The starting design was a 73-residue minibinder against N-(5'-phosphoribosyl)anthranilate isomerase from Aerococcaceae.

Target sequence: MPKLKICGLKRPIDISYCNPLAIDYVGFIVDFPKSQRSITLDTLKQLSQEVDPKIQKVGVFVNYPLDRIADLLESGIIDIAQLHGQESPADISDLQNTTGKPIWKAFAISEASDLAKAKASPADQILLDYKEAGSGKSFNWELLEDFDRPFILAGGLNATNIQAAMTQVHPAGLDLSTGVENQGYKDPDKIKEIVRMVKNV

Starting binder: RRDPESLERFRKKRPRQEIFGHYYLIAAEQSGGDDDDLSGSGDAELFAAMAAIKDDDDLSLEEMEAKLKELLQ

Modelled complex:
Amino acid sequence: MPKLKICGLKRPIDISYCNPLAIDYVGFIVDFPKSQRSITLDTLKQLSQEVDPKIQKVGVFVNYPLDRIADLLESGIIDIAQLHGQESPADISDLQNTTGKPIWKAFAISEASDLAKAKASPADQILLDYKEAGSGKSFNWELLEDFDRPFILAGGLNATNIQAAMTQVHPAGLDLSTGVENQGYKDPDKIKEIVRMVKNV
Amino acid sequence: RRDPESLERFRKKRPRQEIFGHYYLIAAEQSGGDDDDLSGSGDAELFAAMAAIKDDDDLSLEEMEAKLKELLQ
Repeated sequence: MPKLKICGLKRPIDISYCNPLAIDYVGFIVDFPKSQRSITLDTLKQLSQEVDPKIQKVGVFVNYPLDRIADLLESGIIDIAQLHGQESPADISDLQNTTGKPIWKAFAISEASDLAKAKASPADQILLDYKEAGSGKSFNWELLEDFDRPFILAGGLNATNIQAAMTQVHPAGLDLSTGVENQGYKDPDKIKEIVRMVKNV
Repeated sequence: RRDPESLERFRKKRPRQEIFGHYYLIAAEQSGGDDDDLSGSGDAELFAAMAAIKDDDDLSLEEMEAKLKELLQ
């Protein structure tokens, strides 16, 4: 019974695709120019108002100023902050103590040594961004099968591999971005399909 | 629970965070990673070295920036 996150929303219509569905989280990538799914702070403030109250709003940040993250959490523009850069354990603890809000940390996983930092993290939720060399078509999540901490699985998830991820890894949640897109934009039918597969509806 | 001293502590960190963020984006562009790769998987050793420079509290802003520039040569 994993939680479901749809990340990289950038248009009002993306939110309208998600609002009627059994989605637990939506993600906004904030002020990270390298990402085509990034939005400005002003756009985040506008889009935040359109998200259905049943869905929690995750701000996704890569080495972003902590005082701005704290302001966004305290104002309620976002419900959760996901730190996806080189933020330290102290940065995580400082945000938790200052805001009283959930702080998540993403970890890029390619080998067993990467898991130790994730297991020890003070974050309220960890996200394992799994990258296997070569292809995602033959996912082998062997490193994650016995990982003894709840986590959100990310990295190349789509309709062709999500059932295998659920049955092999048993993650607490699933995070999809490009896997529910068509030509760089969220696709409502792909989102609906993922919701049916994850929530058995 | 809001703590005014915690907010002041964050604001004092802002210049250091902005310098690091700037050089992180430069490094990410040079690594040629996919635009949906938020974790910077293109050069894990480089990003770990950059993080170590960032987390070295003994470095001044000028020293940190100089080390980041040197690392990206």

All structures here were computed, so every effect on binding is a prediction, not a measurement.

The binder's first helix supplied most of the interface. Its F10 nestled among target L66, D67, A70, D94, L95 and T98, while its R9, R11, K13 and R14 paired with target aspartates. Farther along, binder F20 and Y24 lay against target Q86, with Y24 also reaching target F32 and V62. An acidic binder loop followed, placing L38 against target I29, F32 and H84. Each mutant was built on, and compared with, the incumbent, meaning the best design so far.

## Mutant 1: A28→D, S39→Y

Predicted affinity fell with A28→D in helix 1 and S39→Y in the loop. D28 gained a salt bridge and a backbone hydrogen bond with target K34, but Y39 merely rested against target H84 and D129, where serine had hydrogen-bonded. The ring may have been too bulky for this polar site.

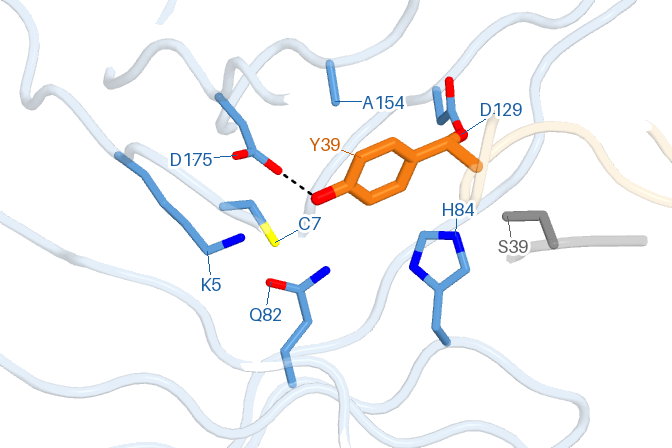
S39→Y near target H84 and D129, with the old binder overlaid on the new pose (old side chain gray, new orange, target residues blue). Here and below, any dashes link polar atoms that lie close in one sampled model; the text goes by what most predictions agree on, which may be fewer bonds.

## Mutant 2: F10→K, Y24→F

The helix 1 edits F10→K and Y24→F were strongly disfavored by the calculation. K10 made no lasting target contact, whereas F24 kept tyrosine's partners and added target N63. The likelier cost was replacing a ring with a charge beside the target's leucines.

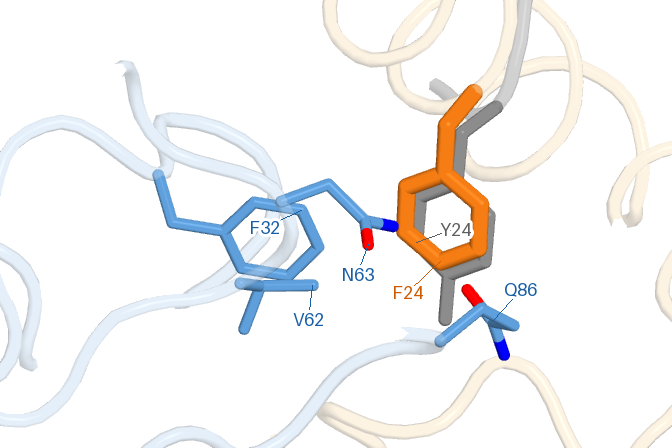
Y24→F with target F32, V62, N63 and Q86.

## Mutant 3: R14→Y, D35→E

Combining R14→Y in helix 1 with D35→E in the loop was expected to hurt. Y14 traded the salt bridge to target D67 for a hydrogen bond and left target P65 and R68. E35 hydrogen-bonded to target Q36 but no longer paired with target R37. Hydrogen bonds were perhaps poor substitutes for these charge pairs.

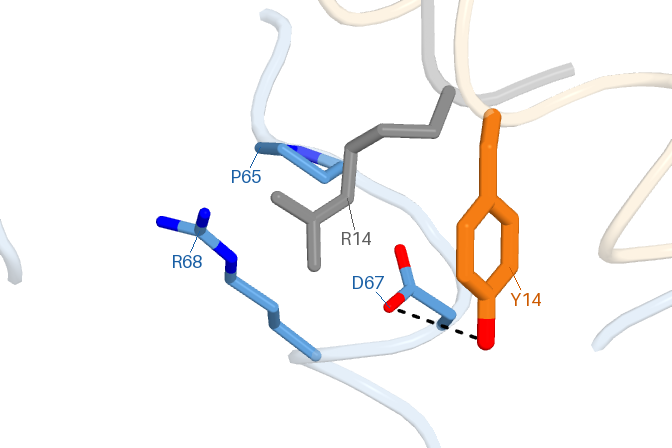
R14→Y beside target P65, D67 and R68.

## Mutant 4: R14→L, L38→S

With R14→L and L38→S, predicted affinity fell sharply. The mutant could not be placed reliably on the target, so its contacts were unknown. Plausibly, it missed both the charge facing target D67 and the loop's hydrophobic hold on target I29 and F32.

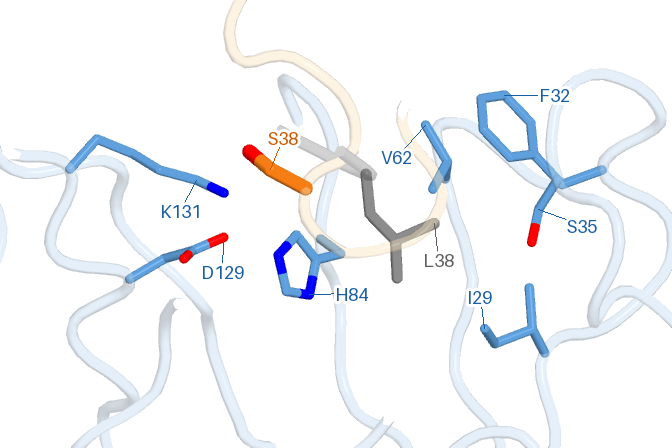
L38→S overlaid on the earlier design's pose, near target I29, F32 and H84.

## Mutant 5: F10→Y, P15→A

F10→Y and P15→A, both in helix 1, were predicted to destabilize the complex. Y10 left phenylalanine's niche and only grazed target D67, while position 15 had no stable contact before or after. The niche may have had little tolerance for a buried hydroxyl.

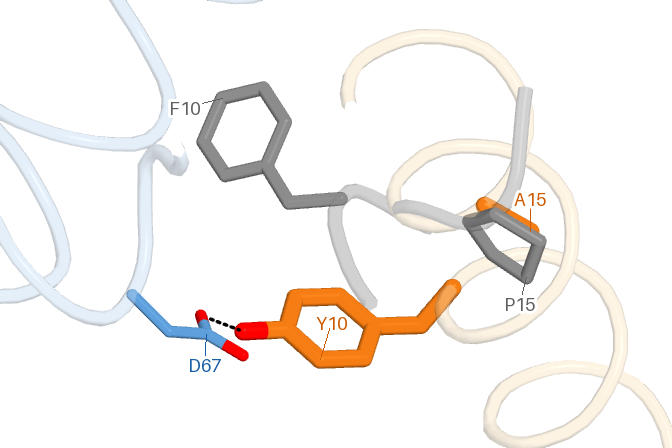
F10→Y and P15→A with target D67, the old binder superimposed on the new pose.

## Mutant 6: Y24→N, D36→I

The calculation heavily disfavored Y24→N with the loop edit D36→I. N24 hydrogen-bonded to target N63 but gave up target F32, V62 and Q86. I36 stayed against target T178, as aspartate had. Lost aromatic packing seemed the main problem, although binder D34 and S39 also lost hydrogen bonds.

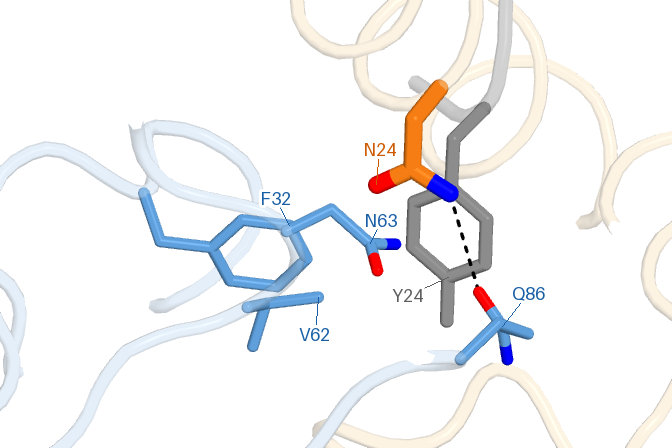
Y24→N among target F32, V62, N63 and Q86.

## Mutant 7: K12→E, R14→F

K12→E and R14→F in helix 1 were expected to hurt badly. Neither residue at position 12 engaged the target steadily. F14 still touched target D67, but without the salt bridge or the reach to target P65 and R68. Both edits made the helix less positive, probably a poor match for this acidic surface.

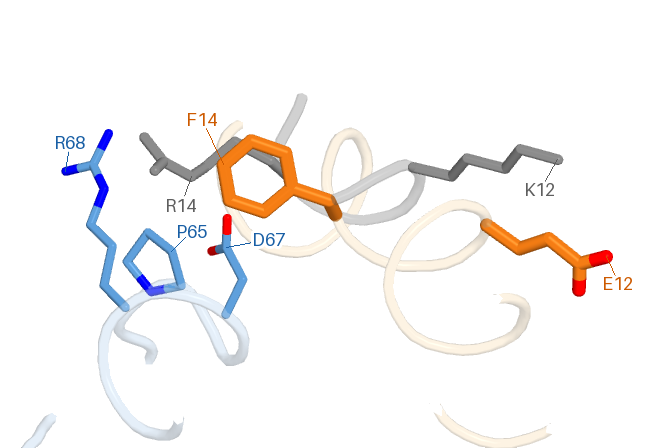
R14→F and K12→E with target P65, D67 and R68.

## Mutant 8: D37→W, A51→Q

Predicted affinity dropped after D37→W in the loop and A51→Q in helix 2. W37 removed a negative charge near target D129 and leaned on target F32, while Q51 kept alanine's contact with target Q86. Apart from binder D34 losing its backbone hydrogen bond to target K34, the contacts offered little explanation.

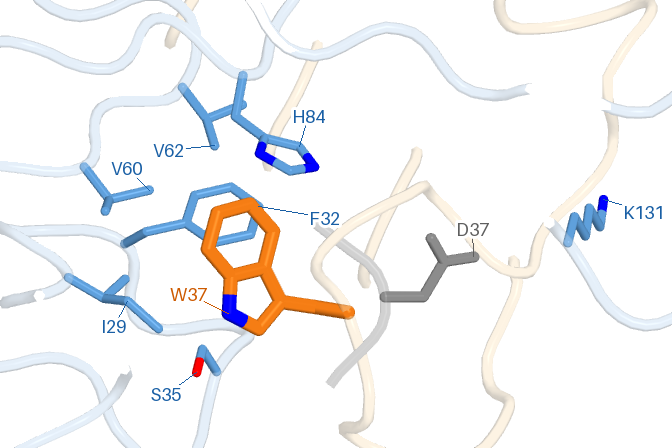
D37→W near target I29, F32, V62 and H84.

## Mutant 9: F20→L, D37→M

Together, F20→L and D37→M were predicted to destabilize the complex greatly. L20 retained target N63 but lost target Q86, suggesting that leucine could not cover the same surface as the ring. M37 only brushed target F32 and K34, and binder S39 lost its hydrogen bond to target D129, so either edit could have contributed.

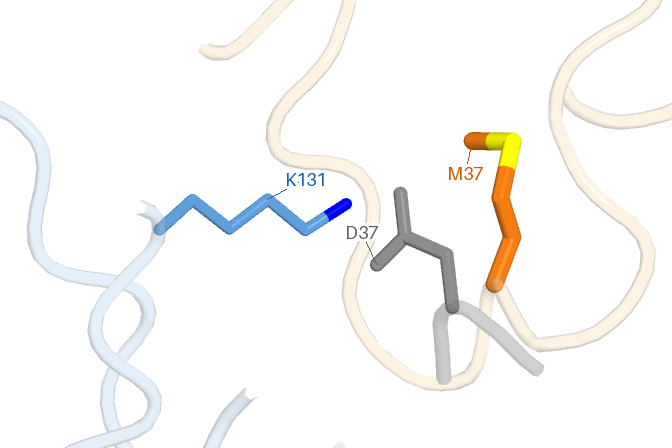
D37→M with target K131.

## Mutant 10: R2→F, R14→K

R2→F near the N-terminus, paired with R14→K, was disfavored by the calculation. F2 lost arginine's contact with target E74. K14 preserved the salt bridge to target D67 but not the packing against target P65 and R68, hinting that arginine's shape mattered along with its charge.

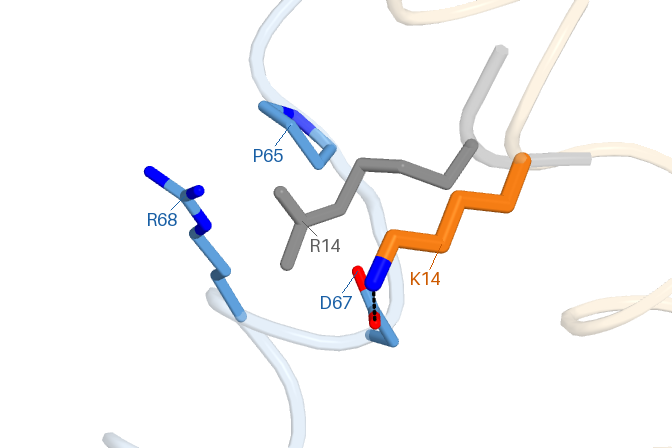
R14→K beside target P65, D67 and R68.

## Mutant 11: R9→K, F10→H

Predicted affinity fell steeply with R9→K and F10→H in helix 1. K9 did not maintain the salt bridge to target D94, and H10 kept just a glancing contact with that residue. Histidine was probably too polar for phenylalanine's niche, though the edits' effects could not be separated.

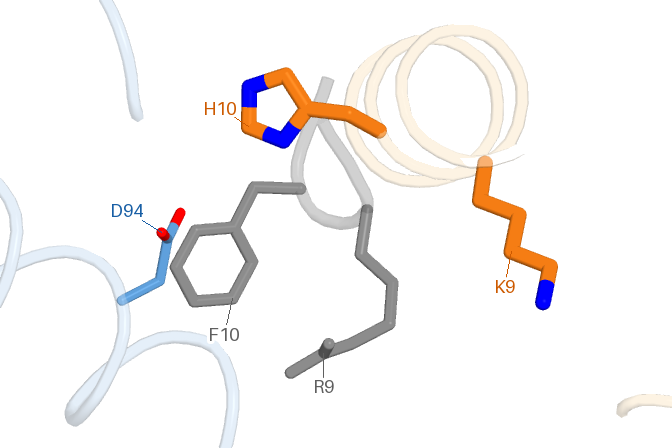
F10→H and R9→K near target D94, with the old binder overlaid on the new pose.

## Mutant 12: Q17→H, D34→Y

Q17→H in helix 1 and D34→Y in the loop were expected to hurt. H17 stayed against target L66 but lost glutamine's hydrogen bond to that residue's backbone and its contact with target P65. Y34 hydrogen-bonded to target K131 instead of K34, and binder D36 moved from target T178 to S35 and R37. The new loop contacts apparently did not repay the losses.

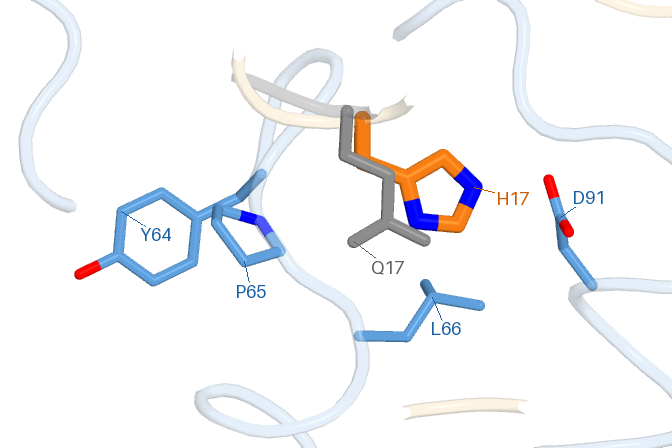
Q17→H among target Y64, P65, L66 and D91.

## Mutant 13: E29→M, F47→Y

Predicted affinity rose with E29→M in helix 1 and F47→Y in helix 2, and this mutant became the incumbent. M29 settled against target K34, which glutamate had only skimmed, perhaps because methionine suits the hydrocarbon part of lysine. Position 47 remained in marginal contact with target Q86, and binder D36 gained a hydrogen bond to target T178. Neither edit was tested alone.

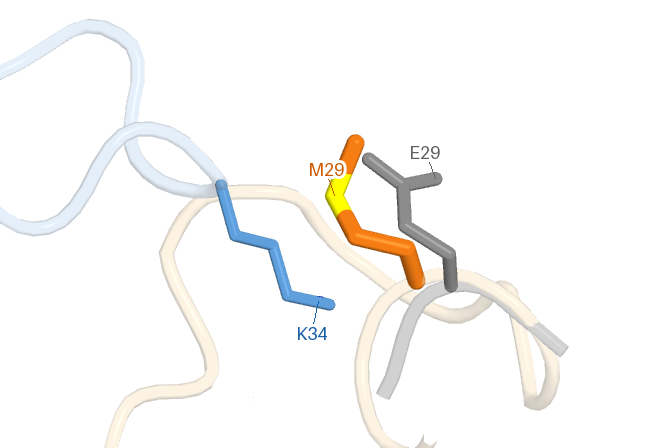
E29→M beside target K34.

## Mutant 14: R14→V, F20→Y

On the new incumbent, R14→V and F20→Y were strongly disfavored by the calculation. Y20 kept the ring's contacts and added a hydrogen bond to target Q86. V14 touched target D67 without a salt bridge, and binder Q17 lost its hydrogen bond to the target L66 backbone. Short, uncharged valine, a poor helix former, may have unsettled this stretch.

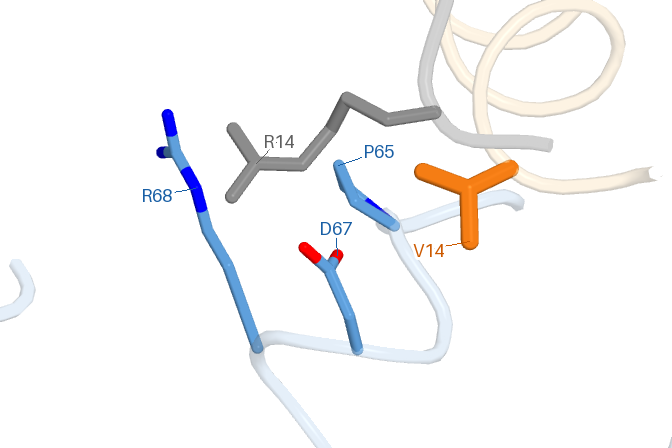
R14→V with target P65, D67 and R68.

## Mutant 15: R11→L, F20→I

R11→L and F20→I in helix 1 were predicted to destabilize the complex severely. L11 rested on target D67, which R11 scarcely reached in the incumbent. I20 disengaged from target N63 and Q86, and binder Y24 came away from target F32 and V62. The ring at position 20 may therefore have helped seat its neighbor.

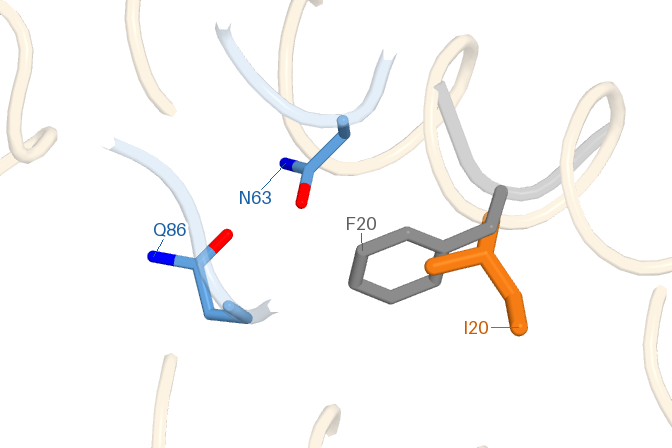
F20→I with target N63 and Q86.

## Mutant 16: K13→R, Y24→F

K13→R and Y24→F in helix 1 were expected to help, and both were kept. In the incumbent, K13 paired only with target D94, whereas R13 bridged target D91 as well, plausibly through its broader charged group. F24 retained target F32, V62 and Q86, so the hydroxyl looked dispensable, which pointed to F10→K as the trouble in mutant 2. Elsewhere, binder R2 gained a salt bridge to target E74, while binder S39 let go of target A108 and D129.

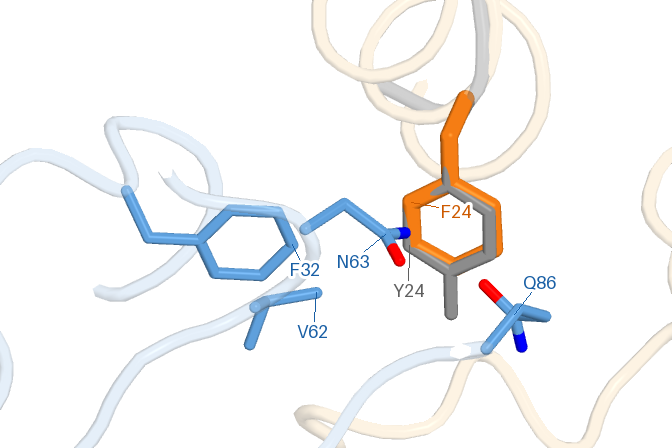
Y24→F among target F32, V62, N63 and Q86.

## The resulting design

Mutant 16 was the best overall, carrying K13→R, Y24→F, E29→M and F47→Y. The calculation favored it over the start and modeled its interface with confidence.

Final binder: RRDPESLERFRKRRPRQEIFGHYFLIAAMQSGGDDDDLSGSGDAELYAAMAAIKDDDDLSLEEMEAKLKELLQ

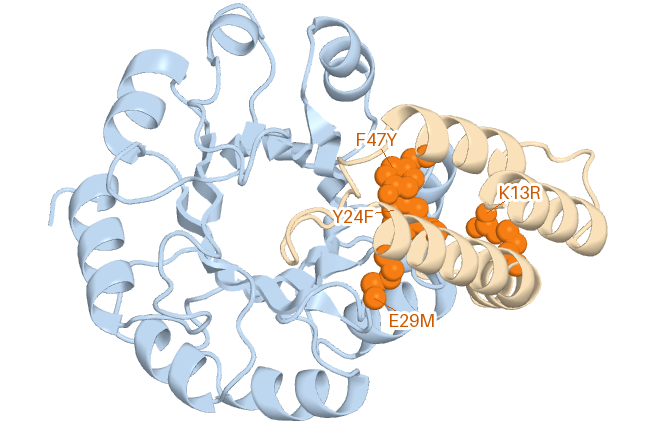
The final complex, with the target pale blue, the binder pale orange and side chains changed from the start as orange spheres.

Because edits always came in pairs, preferences at single positions are inferences. The predictions favor a binder helix that combines aromatic packing with positive charge: phenylalanine at 10 against target L66, A70 and L95, rings at 20 and 24 beside target Q86, and arginines at 13 and 14 facing target D91, D94 and D67. They also favor keeping binder Q17 for its hydrogen bond to the target backbone, M29 against target K34, and a loop with D35 paired to target R37 and hydrophobic L38 against target I29 and F32.

The calculation disfavored every mutant that replaced binder F10 or R14, even conservatively, or removed the ring at 20 or 24. The same went for large side chains at loop positions 34, 37 and 39, even where they made new contacts.